Designing a Small Binder for an Acb2/Tad1 Hairpin Protein

A surface that mixes hydrocarbon, charged side chains and exposed backbone poses a chemical problem: a binder must cover the nonpolar parts while replacing the hydrogen bonds that polar groups lose when water is displaced. The Acb2/Tad1 hairpin domain-containing protein from an unclassified Curtobacterium presented such a surface, formed by helices and loops. All structures and binding effects described here were predicted by computation, and none was measured experimentally.

Target sequence, possibly one domain of the protein: MSTNVDDIIERLRGRSLTREDAESVIAMVRSRTTADKAPTGDPYRDRAIERFFTASEHEDVVALRDRIIDLGTEITHRVPQGRNQSLALTALEDVQMRGNRGIFAPEHLR

Starting binder sequence: SDDVRTYEFDTDGRPGDIEAVAVRTAENTWEVALLYIVGGRVQAVDSQTVDAEDPDEQVERLARRFARTL

Predicted complex (target, then binder):
């Protein structure tokens, strides 16, 4: 089993990944996401987590994500299933995307 | 091998790339990891179990959703 994640990622980008390497990557990713993605028992929140959650190291991305999950939970719960619920959730995805683009944008592109 | 698949997805105007790895663990079950990599560093990750004989479409859908959260 490879213990050097940087070497495995380099082989992934070069597309020379063995099954052992692939299993190591998956295990590493799972260890970073398991507690944060665990089901809460609230089906509305669990659906919002599935749609909007990503394990990120950027504090502003995480803060924005958490507020978006709160709102997505309310939309999933309070808006009846149908076209307008779907459009609302899609709009919320666009809010997250544009917020994150603004967070990562260099100053001259803001 | 057919039991390991790798994928690369464009992030459309964002720095970095999305790399995905899928490993078959049963006849119709794949474990998928998604990584957002910028400048050789992993910035964000996600993982999902995919129930499919051929995971390609579901992995692409997961990657699009992942990209929207970055």
């Amino acid at each position: 089993m490879s213990t050097n994640v940087d070497d495995i990622i380099e082989r992934l980008r070069g597309r020379s990944l063995t099954r052992e390497d692939a299993e190591s990557v998956i295990a590493m990713v799972r260890s970073r996401t398991t507690a944060d993605k665990a089901p809460t028992g609230d089906p509305y929140r669990d659906r919002a987590i599935e749609r909007f959650f990503t394990a990120s190291e950027h504090e502003d991305v995480v803060a924005l994500r958490d507020r978006i999950i709160d709102l997505g939970t309310e939309i999933t719960h309070r808006v009846p299933q149908g076209r307008n619920q779907s459009l609302a959730l899609t709009a919320l995805e666009d809010v997250q995307m544009r917020g994150n683009r603004g967070i990562f944008a260099p100053e001259h592109l803001r | 091998s057919d039991d390991v698949r790798t994928y690369e997805f464009d992030t459309d105007g964002r720095p970095g790339d999305i790399e995905a790895v899928a490993v078959r663990t049963a006849e119709n079950t794949w474990e998928v990891a998604l990584l957002y990599i910028v400048g050789g560093r992993v910035q964000a990750v996600d993982s999902q179990t995919v129930d499919a004989e051929d995971p390609d479409e579901q992995v692409e859908r997961l990657a699009r959703r992942f990209a929207r959260t970055l």

The 70-residue binder laid four strands and a helix against the target. Each mutant was made from, and compared with, the best design so far, called the reference. Initially this was the starting binder.

1. Combining A33K and R41Y sharply decreased predicted affinity, and no reliable bound arrangement emerged. Binder Ala33, on strand 3, had rested against target Ile26 and Val29, whereas binder Arg41, on strand 4, had no consistent partner. A long, charged lysine probably suited that nonpolar patch poorly, although the edits were not separated.

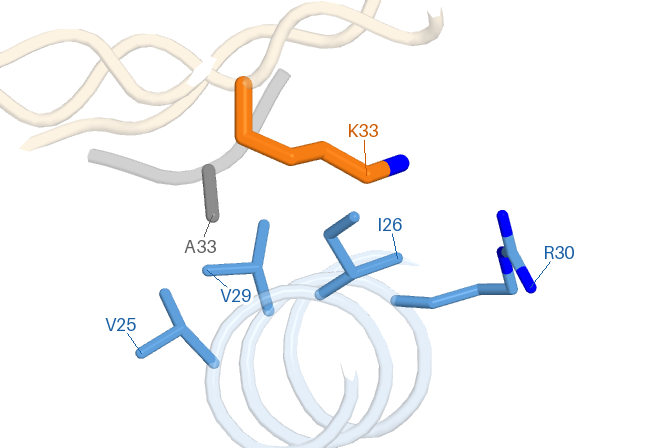
A33K beside target Val25, Ile26, Val29 and Arg30, with the old side chain gray, the new one orange and target residues blue. Here and below, any dashes link polar atoms that lie close in one sampled model; only those that persist from model to model count as bonds in the text.

2. With E31K and Q48H, predicted affinity was essentially unchanged. On strand 3, lysine preserved the packing of binder Glu31 against target Ile26 but replaced its salt bridge to Arg30 with a like-charge approach. On strand 4, histidine lost the marginal contact of binder Gln48 with target Lys37. The salt bridge appeared dispensable in this mutant.

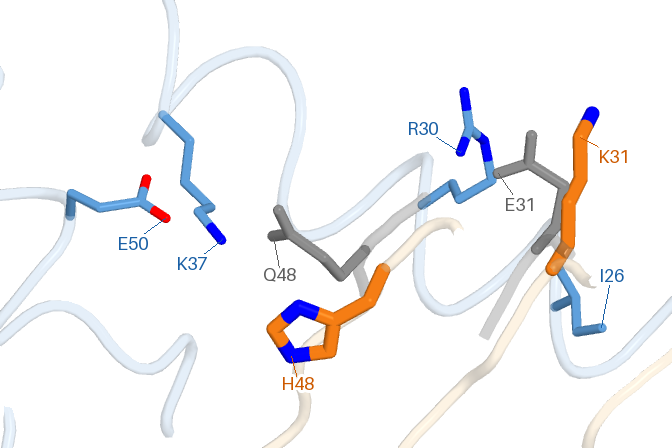
E31K and Q48H with target Ile26, Arg30, Lys37 and Glu50.

3. E8S made no appreciable difference to predicted binding. Neither glutamate nor serine at this strand 1 position engaged the target consistently, so there was probably little to lose.

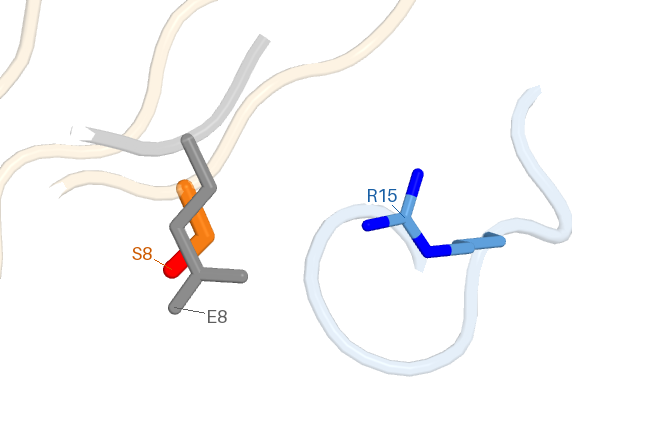
E8S near target Arg15.

4. The mutant carrying Q48Y and R65H matched the reference in predicted affinity. Binder Tyr48 found no lasting partner. In the binder helix, Arg65 had formed a salt bridge with target Glu50, whereas histidine lay against target Arg51. New packing, including that of binder Val23 against target Arg19 and Glu23, may have offset the lost ion pair.

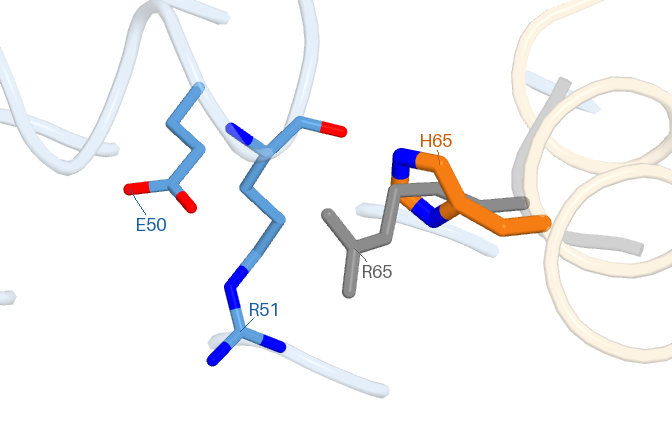
R65H with target Glu50 and Arg51.

5. R14I together with T69H left predicted binding about level. In a binder loop, isoleucine settled against target Arg101, which Arg14 had only grazed. In the binder helix, Thr69 had packed against target Phe52 and hydrogen-bonded to Thr54; histidine instead bonded to the backbone of target Arg51. The binder's backbone bond to target Asn100 survived.

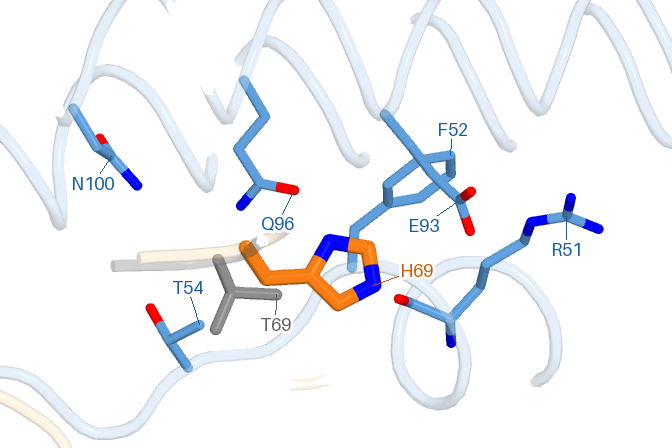
T69H among target Arg51, Phe52, Thr54 and Asn100.

6. Predicted affinity held steady with Q48N. The shorter amide, like the original glutamine, only brushed target Lys37, suggesting that this position was peripheral.

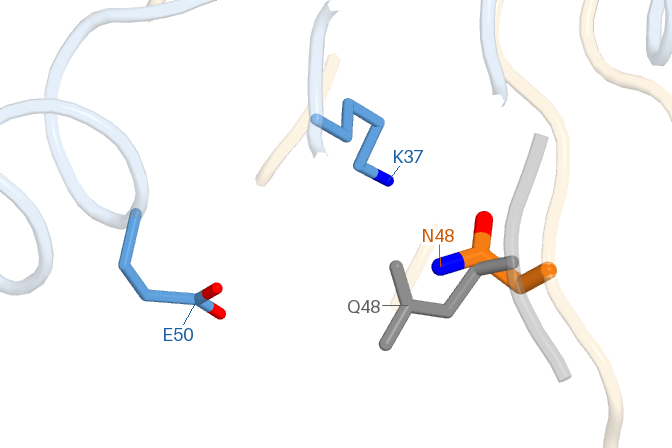
Q48N near target Lys37 and Glu50.

7. E8Q, A20G, R68L and L70Y were jointly predicted to have little effect on binding. Binder Gln8 and Gly20, on strands 1 and 2, scarcely reached the target. Leucine removed the salt bridges from Arg68, in the binder helix, to target Glu93 and Asp94, and binder Thr69 lost its hold on target Phe52 and Thr54. The terminal tyrosine gave up the backbone bond of Leu70 to target Asn100 but packed against Asn100 and Phe104, perhaps compensating.

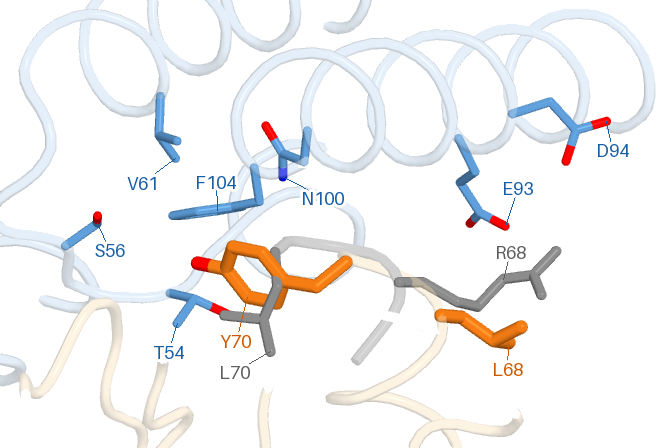
L70Y and R68L with target Glu93, Asp94, Asn100 and Phe104.

8. E19P neither raised nor lowered predicted affinity appreciably. On strand 2, proline packed against target Leu12 as glutamate had, suggesting that hydrocarbon alone could supply this contact.

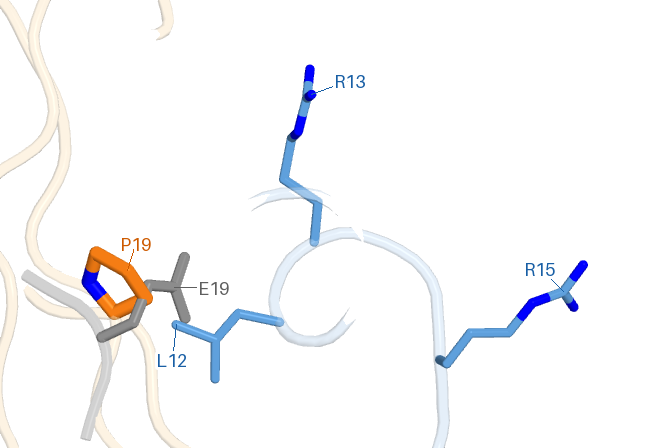
E19P beside target Leu12, Arg13 and Arg15.

9. For E8T, the prediction was unchanged binding. Threonine generally suits strands, but like serine it formed no persistent contact with the target. The starting binder remained the reference.

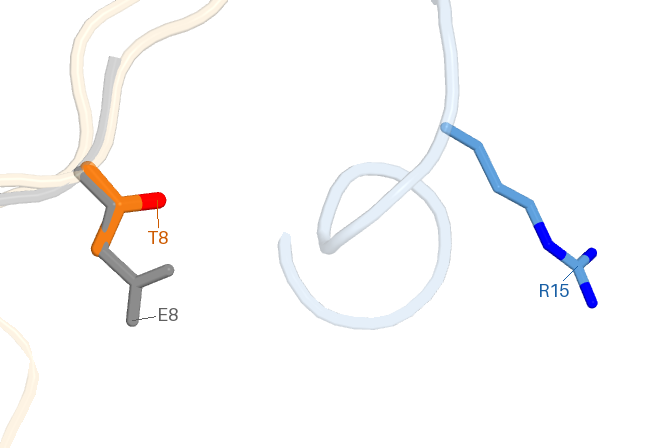
E8T near target Arg15.

10. D46N increased predicted affinity. On strand 4, binder Asp46 had formed a salt bridge with target Lys37. Asparagine hydrogen-bonded to that lysine and also to the backbone of target Phe53, while binder Val45 gained a backbone bond to target Thr54, offset by some lost contacts between Thr54 and the binder helix. An amide can donate as well as accept hydrogen bonds, and its neutrality probably suited the nearby backbone better than a carboxylate did. This mutant became the reference.

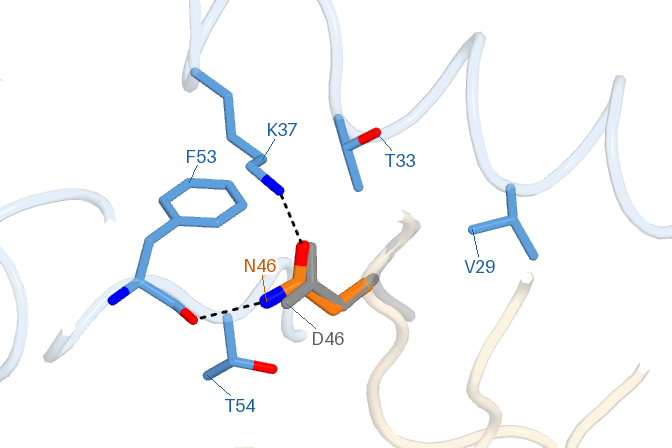
D46N with target Lys37, Phe53 and Thr54.

11. The combination of T6S, E8R, N46D and S47R was predicted to diminish binding. On strand 1, serine largely gave up the packing of binder Thr6 against target Leu12, and Arg8 approached the similarly charged target Arg13. On strand 4, Asp46 regained its salt bridge but lost the bond to target Phe53, while Arg47 lay against target Arg30 and lacked the backbone bond of Ser47 to target Lys37. Reversing D46N probably contributed, but the other edits could also have done so.

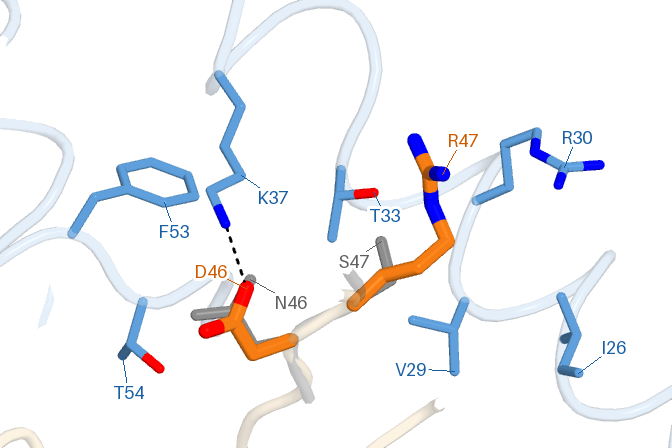
S47R and N46D with target Arg30, Thr33, Lys37 and Phe53.

12. On its own, T69H decreased predicted affinity. Histidine retained packing against target Phe52 and hydrogen-bonded to Thr54 and Gln96, yet backbone bonds from binder Val45 to target Thr54 and from binder Leu70 to target Asn100 disappeared. The larger ring may have disturbed the arrangement that accompanied Asn46, which would fit its tolerance in mutant 5, where that residue was absent.

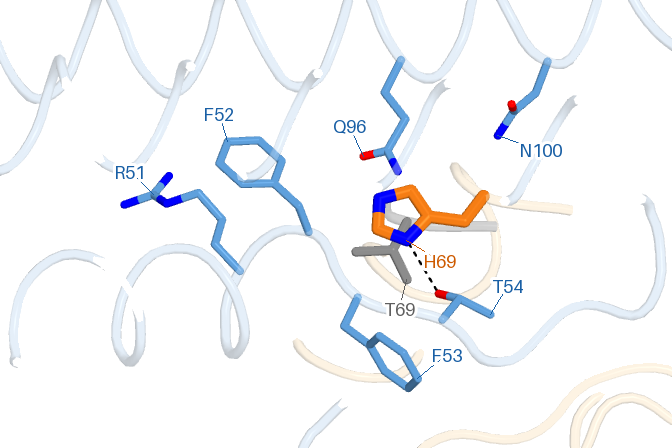
T69H among target Phe52, Thr54, Gln96 and Asn100.

13. Pairing R14W with T69H lowered predicted affinity. Tryptophan removed a like-charge approach to target Arg101 and packed against Arg101 and Ala105. However, His69 lost the threonine's packing against target Phe52 and Thr54, and bonds from binder Val45 and Asn46 to target Thr54 and Lys37, respectively, were broken. Since T69H alone had been unfavorable, the tryptophan was not necessarily responsible.

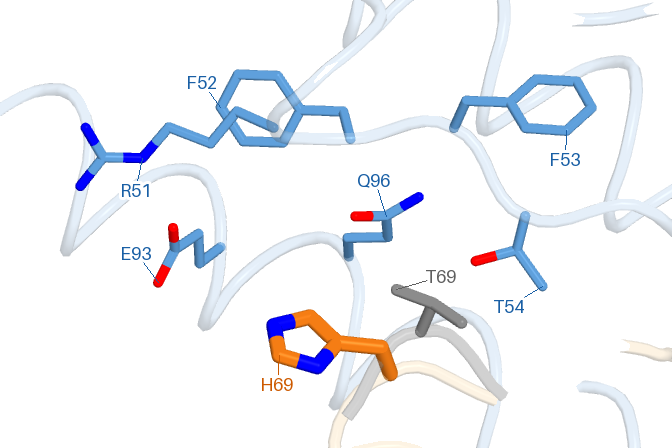
T69H with target Arg51, Phe52, Phe53 and Thr54.

14. N46R was predicted to diminish binding greatly. Arginine lost the asparagine's hydrogen bonds to target Lys37 and Phe53 and made only glancing contacts. The flanking binder residues Val45 and Ser47 also lost their backbone bonds to the target. A long cation beside target Lys37 probably displaced strand 4, whereas the shorter aspartate and asparagine had both fitted.

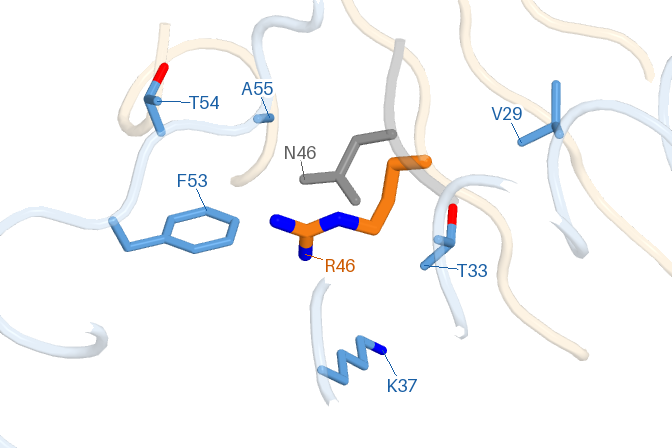
N46R among target Thr33, Lys37, Phe53 and Ala55.

15. Together, E19D and Y36W were predicted to boost binding. Aspartate preserved the packing against target Leu12 and the salt bridge to Arg13 that binder Glu19 made in the reference. On strand 3, Tyr36 had lacked a stable partner, but the larger tryptophan reached target Phe104. This aromatic contact was a plausible source of the gain, although neither edit was tested alone. Both were carried into the new reference.

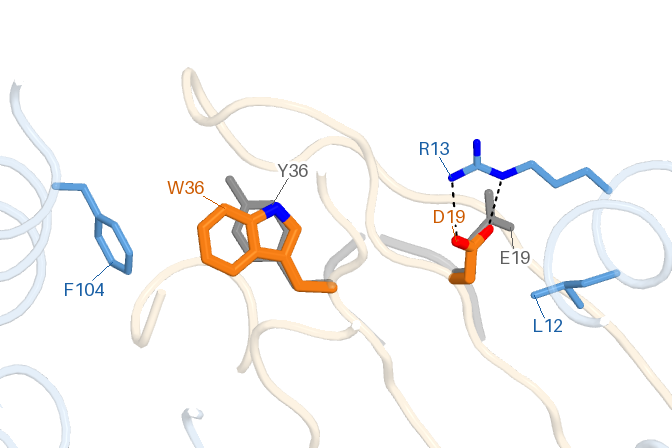
E19D and Y36W with target Leu12, Arg13 and Phe104.

16. Predicted affinity increased with E8R, T25R, E31D and Q48H. Binder Arg8 packed against target Arg13 and bonded to its backbone, despite the positive charges of Arg13 and Arg15. On strand 2, Thr25 had only skimmed target Arg19; arginine remained near it but formed a salt bridge with target Glu23. Binder Asp31 kept the contacts with target Ile26 and Arg30 and added packing against the latter, while His48 stayed peripheral. No single edit could be credited, and all four entered the reference.

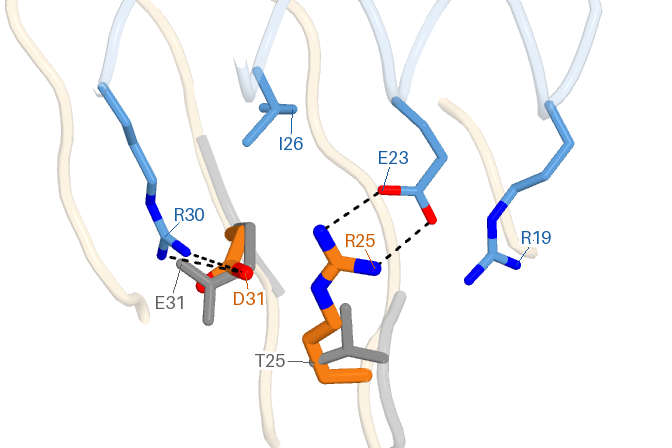
E31D and T25R with target Arg19, Glu23, Ile26 and Arg30.

17. Q43T with A44V produced a large decrease in predicted affinity. On strand 4, the backbone bond from binder Gln43 to target Glu57 vanished, as did the packing of binder Ala44 against target Ser56. Binder Val45 and Asn46 also lost contacts with that target loop. Threonine and valine both branch close to the backbone, and one or both may have crowded this tight pairing.

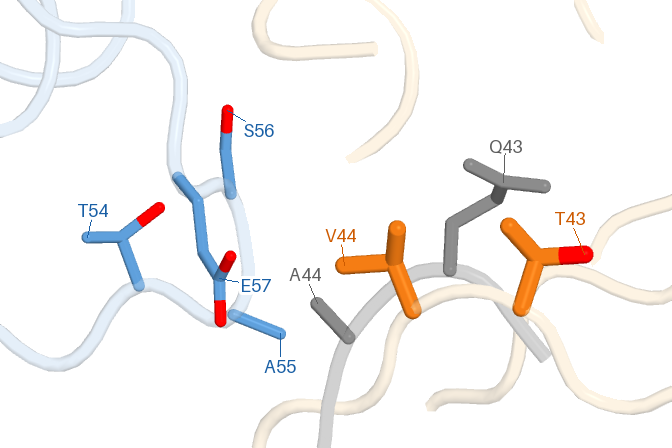
A44V and Q43T beside target Thr54, Ala55, Ser56 and Glu57.

18. R25E left predicted affinity much as it was. Binder Glu25 formed a salt bridge with target Arg19 but approached the acidic Glu23, reversing the arginine's situation. Between opposite charges, either side chain apparently met both attraction and repulsion. The reference kept Arg25.

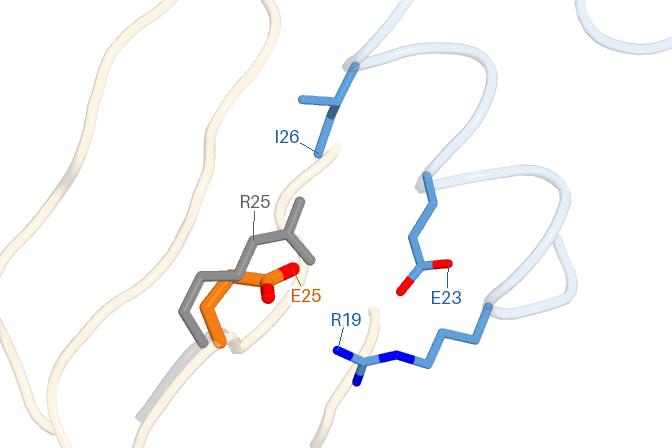
R25E with target Arg19, Glu23 and Ile26.

19. With A44P, predicted affinity fell steeply. Proline still packed against target Ser56, but the adjacent backbone bond from binder Gln43 to target Glu57 was lost. Proline restricts backbone geometry and lacks an amide hydrogen, so it probably distorted strand 4.

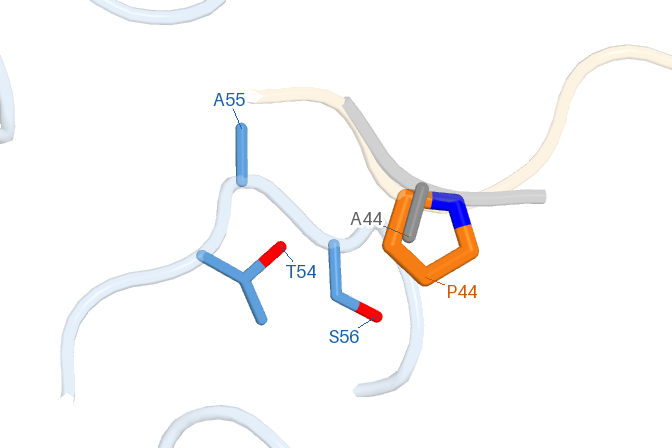
A44P beside target Thr54, Ala55 and Ser56.

Mutant 16 was the best design overall, with a confidently modelled interface and far higher predicted affinity than the starting binder. It carried E8R, E19D, T25R, E31D, Y36W, D46N and Q48H.

Final binder sequence: SDDVRTYRFDTDGRPGDIDAVAVRRAENTWDVALLWIVGGRVQAVNSHTVDAEDPDEQVERLARRFARTL

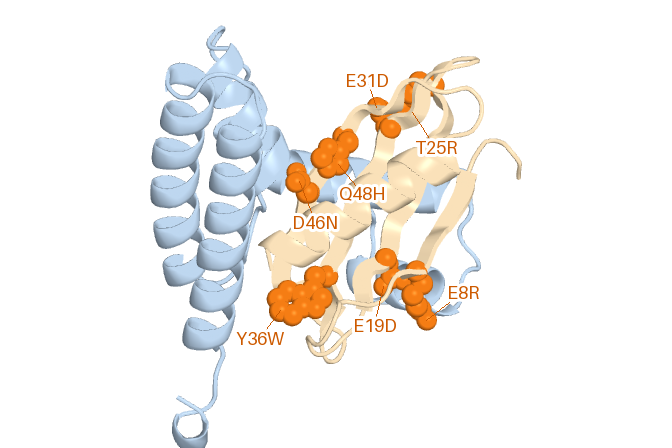
The final complex, with the target pale blue, the binder pale orange and side chains that differ from the start shown as orange spheres.

Above all, the predictions favored close pairing between binder strand 4 and the target loop from Phe53 to Glu57. This meant retaining Gln43, a small Ala44 and Val45, with a short, neutral amide at position 46 linking target Lys37 to the Phe53 backbone. Alongside Asn46, threonine suited binder position 69 better than histidine. Proline at 44, arginine at 46 and paired branched residues at 43 and 44 were strongly disfavored.

The favored designs also covered target Leu12, Ala22, Val25, Ile26 and Val29 with nonpolar side chains, including binder Val21, Ala33 and Leu35; lysine at 33 was suspect. Tryptophan at binder position 36, facing target Phe104, and aspartate at 19, near target Arg13, were favored as a pair. Binder positions 8, 25 and 48 tolerated varied chemistry, and several outer salt bridges could be exchanged for other contacts. Predicted binding appeared to depend more on preserving backbone fit than on adding ion pairs.